A phenylalanine on a surface loop of the thiamine biosynthesis protein ThiS is the only aromatic residue in the site considered here, and the binder is an antibody Fv. Every structure and outcome below is a computational prediction, and nothing about binding has been measured.

Target sequence: MHVELNGERVETDAATLADLLESRGFGGKVVATAVNGDFVPVGLRAGTALKDGDRIEVLAPMQGG

Starting heavy and light chains: VH: QVQLQQSGTELKKPGASVKISCKATGYIFTSRQIEWIKQRPGHGLEWIGEIFPRNGNTNYNENFKGKATFTANTSSNTVYMQLSSLTSEDSAVYYCARIDIKQLFFYWGQGTLVTVSA VL: DIVMTQSQKFMSTSVGDRVSVTCKASQNIDIYFAWYQEKPGQSPKTLIYSATNRYSGVPDRFTGSASGTDFTLTITNVQSEDLAEYFCQQFYDLPYTFGGGTKLEIK

Backbone model:
Amino acid sequence: MHVELNGERVETDAATLADLLESRGFGGKVVATAVNGDFVPVGLRAGTALKDGDRIEVLAPMQGG
Amino acid sequence: QVQLQQSGTELKKPGASVKISCKATGYIFTSRQIEWIKQRPGHGLEWIGEIFPRNGNTNYNENFKGKATFTANTSSNTVYMQLSSLTSEDSAVYYCARIDIKQLFFYWGQGTLVTVSA
Amino acid sequence: DIVMTQSQKFMSTSVGDRVSVTCKASQNIDIYFAWYQEKPGQSPKTLIYSATNRYSGVPDRFTGSASGTDFTLTITNVQSEDLAEYFCQQFYDLPYTFGGGTKLEIK
Repeated sequence: MHVELNGERVETDAATLADLLESRGFGGKVVATAVNGDFVPVGLRAGTALKDGDRIEVLAPMQGG
Repeated sequence: QVQLQQSGTELKKPGASVKISCKATGYIFTSRQIEWIKQRPGHGLEWIGEIFPRNGNTNYNENFKGKATFTANTSSNTVYMQLSSLTSEDSAVYYCARIDIKQLFFYWGQGTLVTVSA
Repeated sequence: DIVMTQSQKFMSTSVGDRVSVTCKASQNIDIYFAWYQEKPGQSPKTLIYSATNRYSGVPDRFTGSASGTDFTLTITNVQSEDLAEYFCQQFYDLPYTFGGGTKLEIK
């Protein structure tokens, strides 16, 4: 399937948001995530199924100020 | 800037219902979910649930299923929470809020006081 | 549910003092954590986001720190306008949960 990851089209076999993050090298990293604008907390990532055309944001939380 | 403006104070009798509004400005209304929080003195803050204006989907805290119902009106950039079958336990300040996903905090509305008394 | 515990319900201090408000999470939540200030008659205001970062306009006498599951809000040079309730929140999992709050009284 194809998803949009941070504005870039990506082909993936990942079934869930958690699987996508692992496959893209975000495993274990502290990031904020949203699917189609909807915030997905860490605890829900493994249960969040991806579908073709989903828009996914993976953001490092702002550090410093 | 993100602003959430809520409807005013409500005085209700037990058994009635109430509907609280939360108007969002300063961002694209359909781009983020809106949260609802109950604050009762001595009981702290409780997350009631959230509504996703993009599609109208809702997610409720189990403790509030059957008590709270969320709706949204995208033409007025407003979400609503209805509380049914009011009791004295429903007397509280109710907040709507929106998460900032980059920095991880809530933008809070000003709160709506609901008082339930005979 | 993730339990956020603020063991100090009330604190009393004097202008110019240093105080620390604590919040403990019942599991690892990384930096998915914020501190809020709630003054009488006002809505909550963000002090610290992502566990350690001061929100825009917050005086530098407010500092957030974290060690494991222990989160601390430190206020140095306490001012009379710091009379408020301080509470924490986690964003790691649903339901979102909050600490019970700490009321700071200024003598």

Numbering is sequential along each chain. Antibody residues are marked heavy or light, and unmarked residues belong to ThiS. Each variant is made from, and compared with, the incumbent, the best design so far.

In the starting model, the phenylalanine, F39, is surrounded by heavy Q33 of CDR-H1, heavy I99, I101 and L104 of CDR-H3, and light Y96 of CDR-L3. Heavy R54 forms a salt bridge with neighbouring D38. The light chain covers V30, V31 and the stretch from P41 to L44, and joins CDR-H3 in holding the target's C-terminal tail.

## Variant 1

With heavy I99M and light D93I, predicted affinity falls sharply. Heavy M99 still packs against F39, and light I93 adds L44 to the aspartate's contact with G43. The tail loosens, however: heavy K102 and Q103 lose their contacts with M62, and light Y49 its hydrogen bond to G64. These losses may outweigh the added hydrophobic contact.

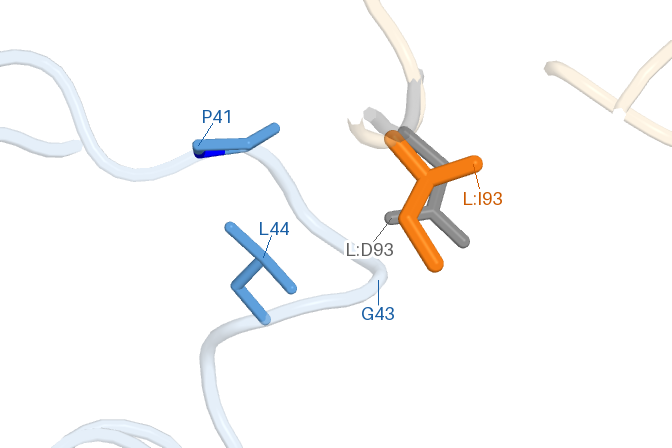
Light D93I near P41, G43 and L44, with the old side chain gray, the new one orange and target residues blue. Dashes in these pictures mark polar contacts in a single prediction; only those that persist from model to model count as bonds in the text.

## Variant 2

Heavy Q33M and heavy R54L together rank far lower. The complex cannot be placed with confidence. Heavy Q33 and R54 hydrogen-bond to the backbones of F39 and N36, respectively, and the arginine also pairs with D38. Hydrophobic side chains can do neither job, which plausibly leaves this loop unanchored.

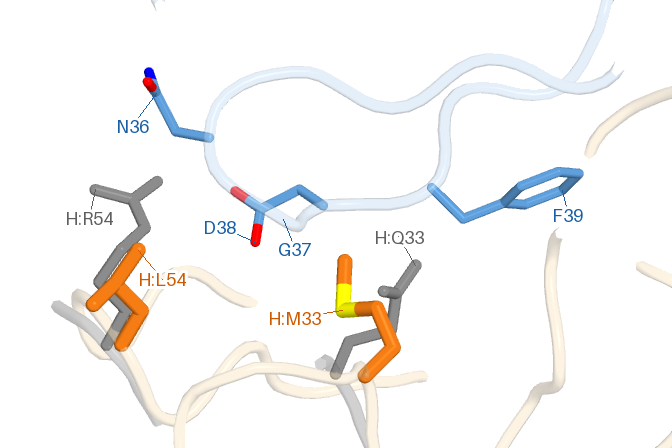
Heavy Q33M and R54L laid onto the incumbent's pose, beside N36, G37, D38 and F39.

## Variant 3

The modelled interface deteriorates with heavy R54Y and light Y49K. The tyrosine finds no stable partner, so the bonds to N36 and D38 disappear. Light K49, in the framework, only grazes G64 and G65, giving up the hydrogen bond to G64, and light D30 leaves V30. Both mutations remove polar anchors, so either could be responsible.

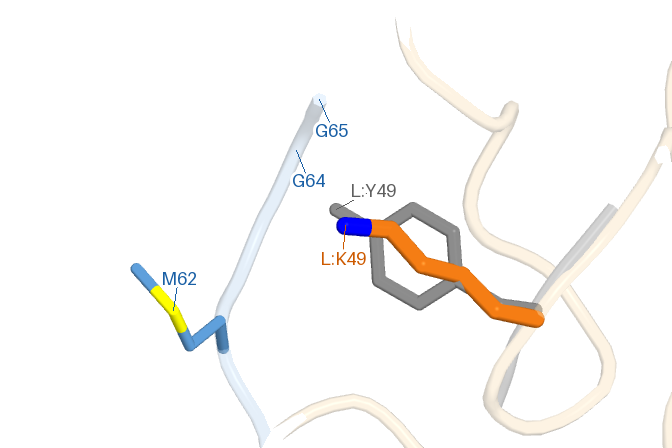
Light Y49K beside M62, G64 and G65.

## Variant 4

Combining heavy I99D with heavy I101V lowers predicted affinity steeply. The aspartate scarcely reaches F39, while the shorter valine keeps F39 but loses L59. Heavy Q33 and light Y96 also stop packing on the ring. A carboxylate and a smaller side chain probably make a poor enclosure for this hydrophobic group.

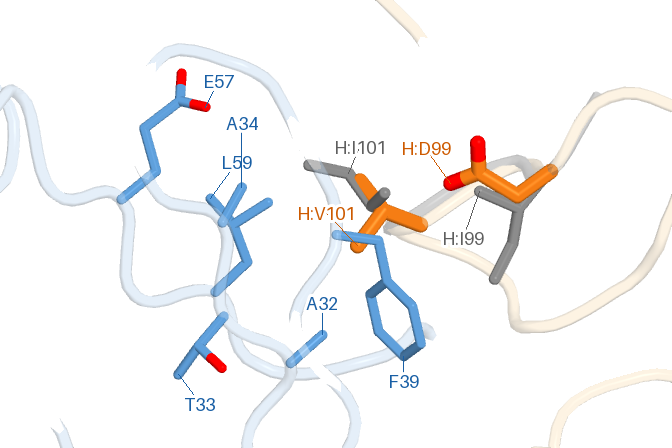
Heavy I101V and I99D among A34, F39, E57 and L59.

## Variant 5

Heavy Q33Y, heavy L104I and light Y92W give a much lower rank. The antibody adopts a different pose. Heavy Y33 moves from F39 to A46, and heavy I104 from F39 and P61 to L44. Light W92 keeps the backbone hydrogen bonds to V42 and G43 but packs on F39 and P41 instead of V42. Altered shapes around F39 may drive the shift, though no single mutation can be blamed.

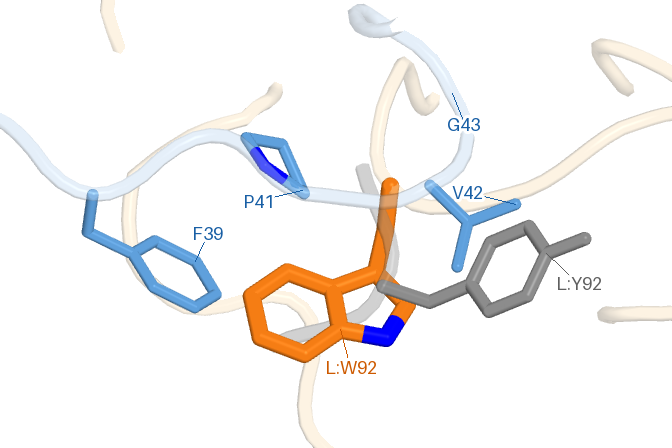
Light Y92W with F39, P41, V42 and G43.

## Variant 6

With heavy D100K and light D30E, predicted affinity rises, and this becomes the incumbent. The contacts do not explain the gain. Heavy position 100 has no steady partner before or after, and light E30 merely brushes V30, where the aspartate packs. Heavy K102 gains A60 but loses its backbone bond to M62, while heavy I101 releases L59 and light Y49 releases G64. The charge reversal might act at a distance on this acidic target.

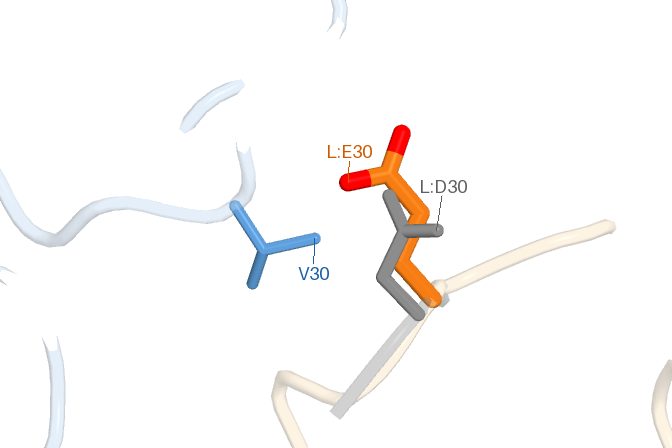
Light D30E next to V30.

## Variant 7

The variant carrying heavy I101Y and light F91Y ranks far below the incumbent. Heavy Y101 trades F39 for A34, E57 and L59, hydrogen-bonding to the E57 backbone. Light position 91 stays at the fringe of F39 and P41. Heavy Q33 also loses its packing on F39, and heavy K102 on A60. New strand contacts apparently do not compensate for uncovering the phenylalanine.

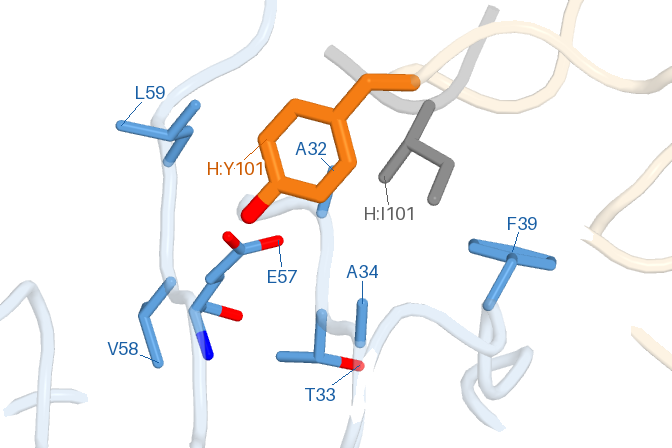
Heavy I101Y among A34, F39, E57 and L59.

## Variant 8

Heavy K102L and light L94F cause a large fall in predicted affinity. The leucine retains L59 but loses A60, and the phenylalanine adds P41 to the existing contact with L44. Such modest changes do not account for the drop, although the ring may be too bulky for this edge of CDR-L3.

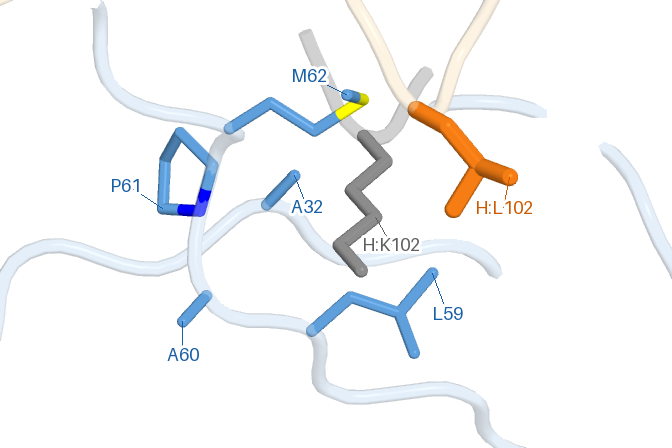
Heavy K102L beside L59, A60, P61 and M62.

## Variant 9

The modelled interface deteriorates severely with heavy S31G, light Y32E and light Y96S. Light Y32 of CDR-L1 packs on V30, V31 and V42 and hydrogen-bonds to the V31 backbone, whereas glutamate only skims that surface. Light S96 abandons F39 and P41, and heavy position 31 remains marginal. Heavy R54 loses N36 and heavy K102 loses A60. Heavy I101 gains A34 and light F91 gains F39, but replacing aromatic rings with polar groups probably costs more.

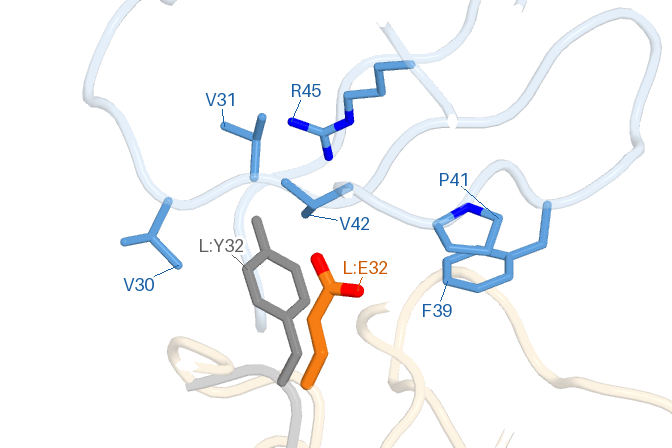
Light Y32E facing V30, V31, F39, P41, V42 and R45.

## Variant 10

Light S50A, F91Y and Y96F together rank lower. Light A50 loses the serine's faint contact with P61, light Y91 remains peripheral, and light F96 keeps P41 but not F39. Heavy L104 gains A32, while heavy K102 slips off A60 and light Y32 stops packing on V30 and V31. These small chemical changes seem to thin the hydrophobic packing collectively.

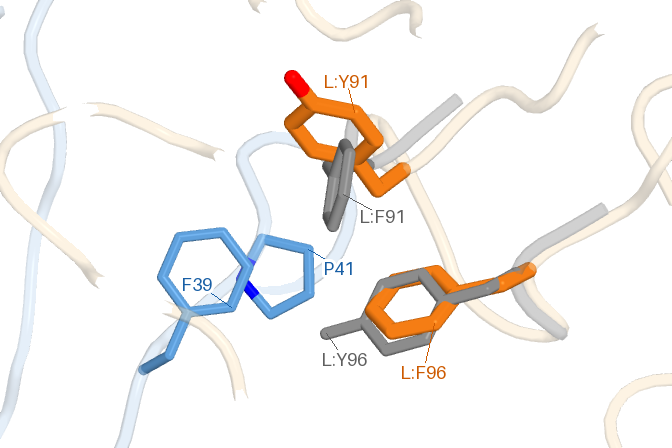
Light Y96F and F91Y near F39 and P41.

## Variant 11

Predicted affinity drops substantially with light Y32W and light F91R. The tryptophan keeps V31 and V42 and gains A32, but loses V30 and the hydrogen bond to V31. Heavy K102 again leaves A60. The arginine makes little contact, yet it puts a charge beside nonpolar F39 and P41, a likely penalty that cannot be separated from the tryptophan's bulk.

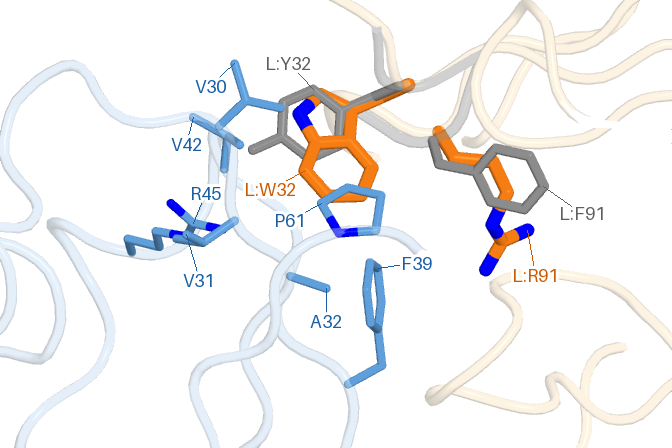
Light Y32W and F91R among V30, V31, A32, F39 and V42.

## Variant 12

Pairing heavy S31Y with light F91Y gives a far lower rank. Heavy Y31 hydrogen-bonds to E57, where the serine only grazes G37. Heavy R32 gains a salt bridge to E57 and heavy L104 reaches A32, while heavy K102 loses A60. These mostly added contacts do not explain the result. Light Y91, still peripheral, is shared with variants 7 and 10, so its hydroxyl may be unwelcome near F39.

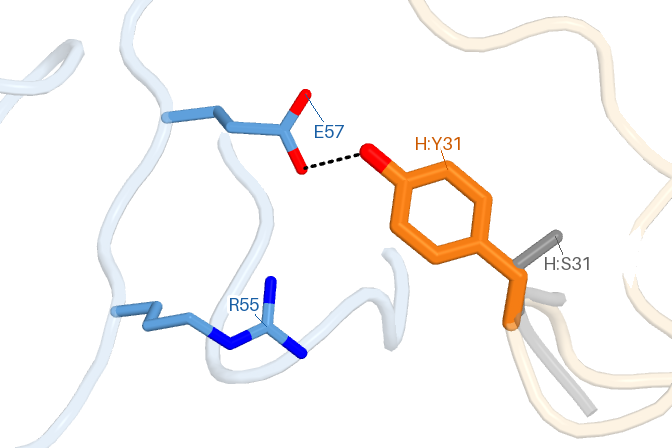
Heavy S31Y near R55 and E57.

## Variant 13

With heavy K102R and light Y32F, the modelled interface improves, and both mutations are carried forward. The arginine packs on M62 instead of L59 and A60. Light F32 keeps V42 and gains A32, giving up V30 and V31, including the hydrogen bond. A plain ring may suit this nonpolar patch, but the arginine could equally supply the gain.

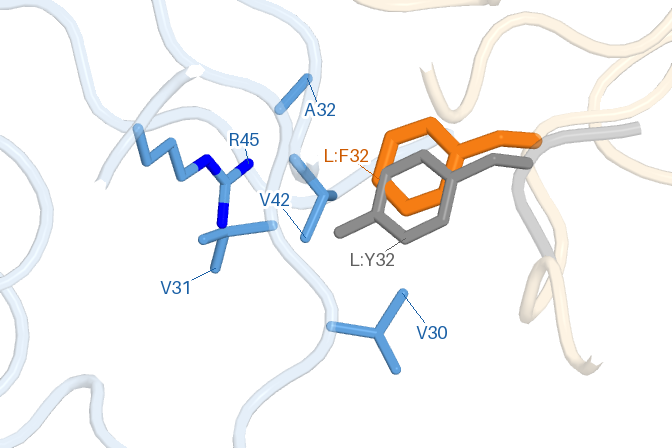
Light Y32F among V30, V31, A32, V42 and R45.

## Variant 14

Heavy F52I, heavy R102E and light Y96F leave the rank essentially unchanged, and the incumbent stays. Heavy I52 in CDR-H2 still packs on D38, and light F96 on F39 and P41. Heavy E102 packs on L59 and meets M62 through a backbone hydrogen bond. Unless the effects cancel, positive charge appears dispensable at heavy position 102.

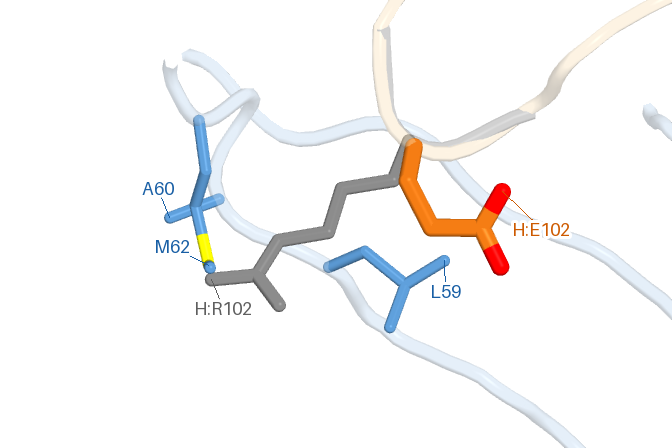
Heavy R102E beside L59, A60 and M62.

## Variant 15

On introducing heavy I99G and light Y92V, predicted affinity plunges. No reliable binding mode emerges. Glycine removes a side chain that packs on F39 and makes CDR-H3 more flexible. Valine removes the ring lying against V42 and may disturb the backbone bonds to V42 and G43. Either could destabilize the pose.

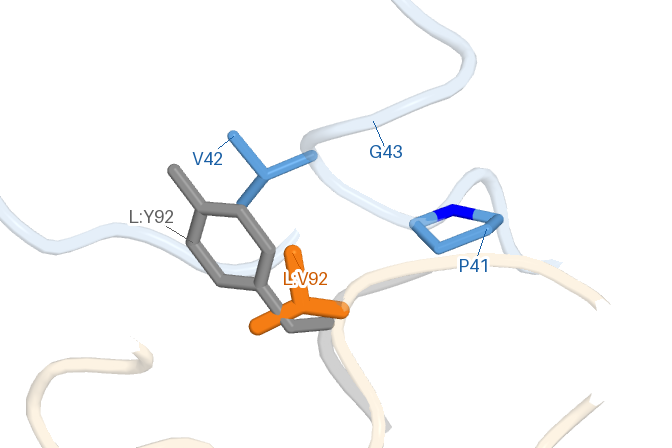
Light Y92V laid onto the incumbent's pose, beside P41, V42 and G43.

## Variant 16

The reversion light F32Y, combined with light F91M, ranks about level with the incumbent and is not kept. The tyrosine leaves A32 and recovers V30, V31 and its hydrogen bond. The flexible methionine packs on F39, which light F91 only brushes. Heavy R102 gains L59, but light N53 loses its bond to M62 and light L94 leaves P41. Gains and losses may simply balance.

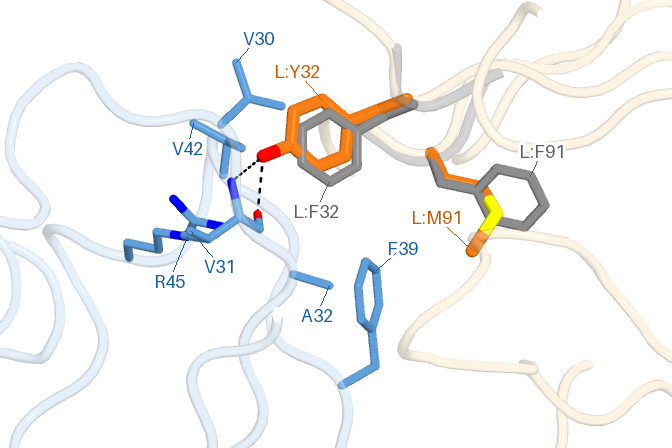
Light F32Y and F91M with V30, V31, A32, F39 and V42.

## Variant 17

Heavy F52K, light F91M and light Y96F raise predicted affinity, giving a new incumbent. Light M91 again packs on F39, and light F96 keeps F39 and P41. Heavy K52 packs on D38 as the phenylalanine does, placing a complementary charge nearby without a modelled salt bridge. Heavy R32 gains a salt bridge to E57, and heavy R102 gains L59. Closer packing and better charge matching may both contribute.

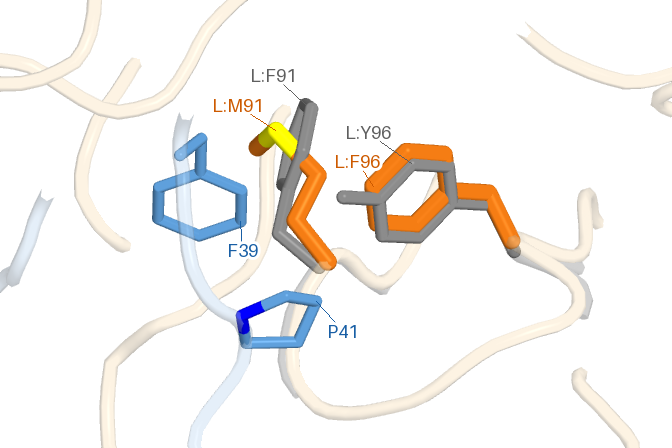
Light Y96F and F91M against F39 and P41.

## Final design

Variant 17 is the best design overall, ranking far above the start with a confidently predicted interface. It carries heavy F52K, D100K and K102R, and light D30E, Y32F, F91M and Y96F, none of which is tested alone.

Final sequences: VH: QVQLQQSGTELKKPGASVKISCKATGYIFTSRQIEWIKQRPGHGLEWIGEIKPRNGNTNYNENFKGKATFTANTSSNTVYMQLSSLTSEDSAVYYCARIKIRQLFFYWGQGTLVTVSA VL: DIVMTQSQKFMSTSVGDRVSVTCKASQNIEIFFAWYQEKPGQSPKTLIYSATNRYSGVPDRFTGSASGTDFTLTITNVQSEDLAEYFCQQMYDLPFTFGGGTKLEIK

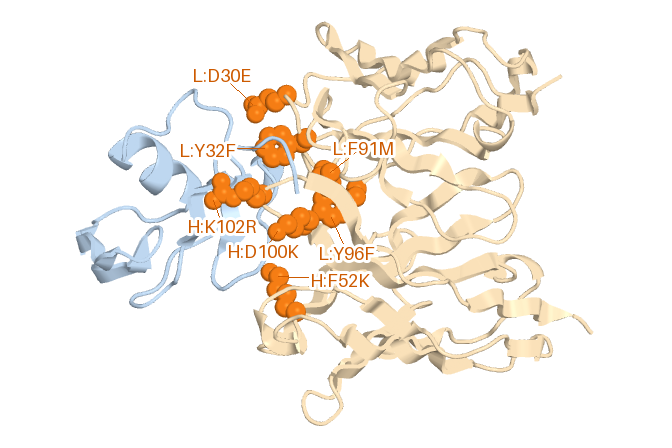
The final complex, with ThiS pale blue, the antibody pale orange and side chains that differ from the start as orange spheres.

## What the target wants

The predictions favor a close hydrophobic enclosure for F39, built from aliphatic heavy I99, I101 and L104 and light M91, with aromatic light F32 and F96. Light Y92 and L94 extend the interface over P41 to L44, with light Y92 making backbone hydrogen bonds to V42 and G43.

At the rim, they favor hydrogen-bond donors and positive charge: heavy Q33 for the F39 backbone, heavy R32 for G37 and E57, and heavy R54, with heavy K52 nearby, for D38. Along the tail, light Y49 holds G64, while heavy position 102 accommodates long charged side chains of either sign.

Changes to avoid, judging from combined mutations, include replacing heavy Q33 or R54 with hydrophobic or aromatic residues, substituting heavy I99 or I101, and placing charged or polar groups near F39, as in light R91, Y91, E32 or S96. An added contact elsewhere is not enough to raise predicted affinity, particularly when packing around F39 is lost.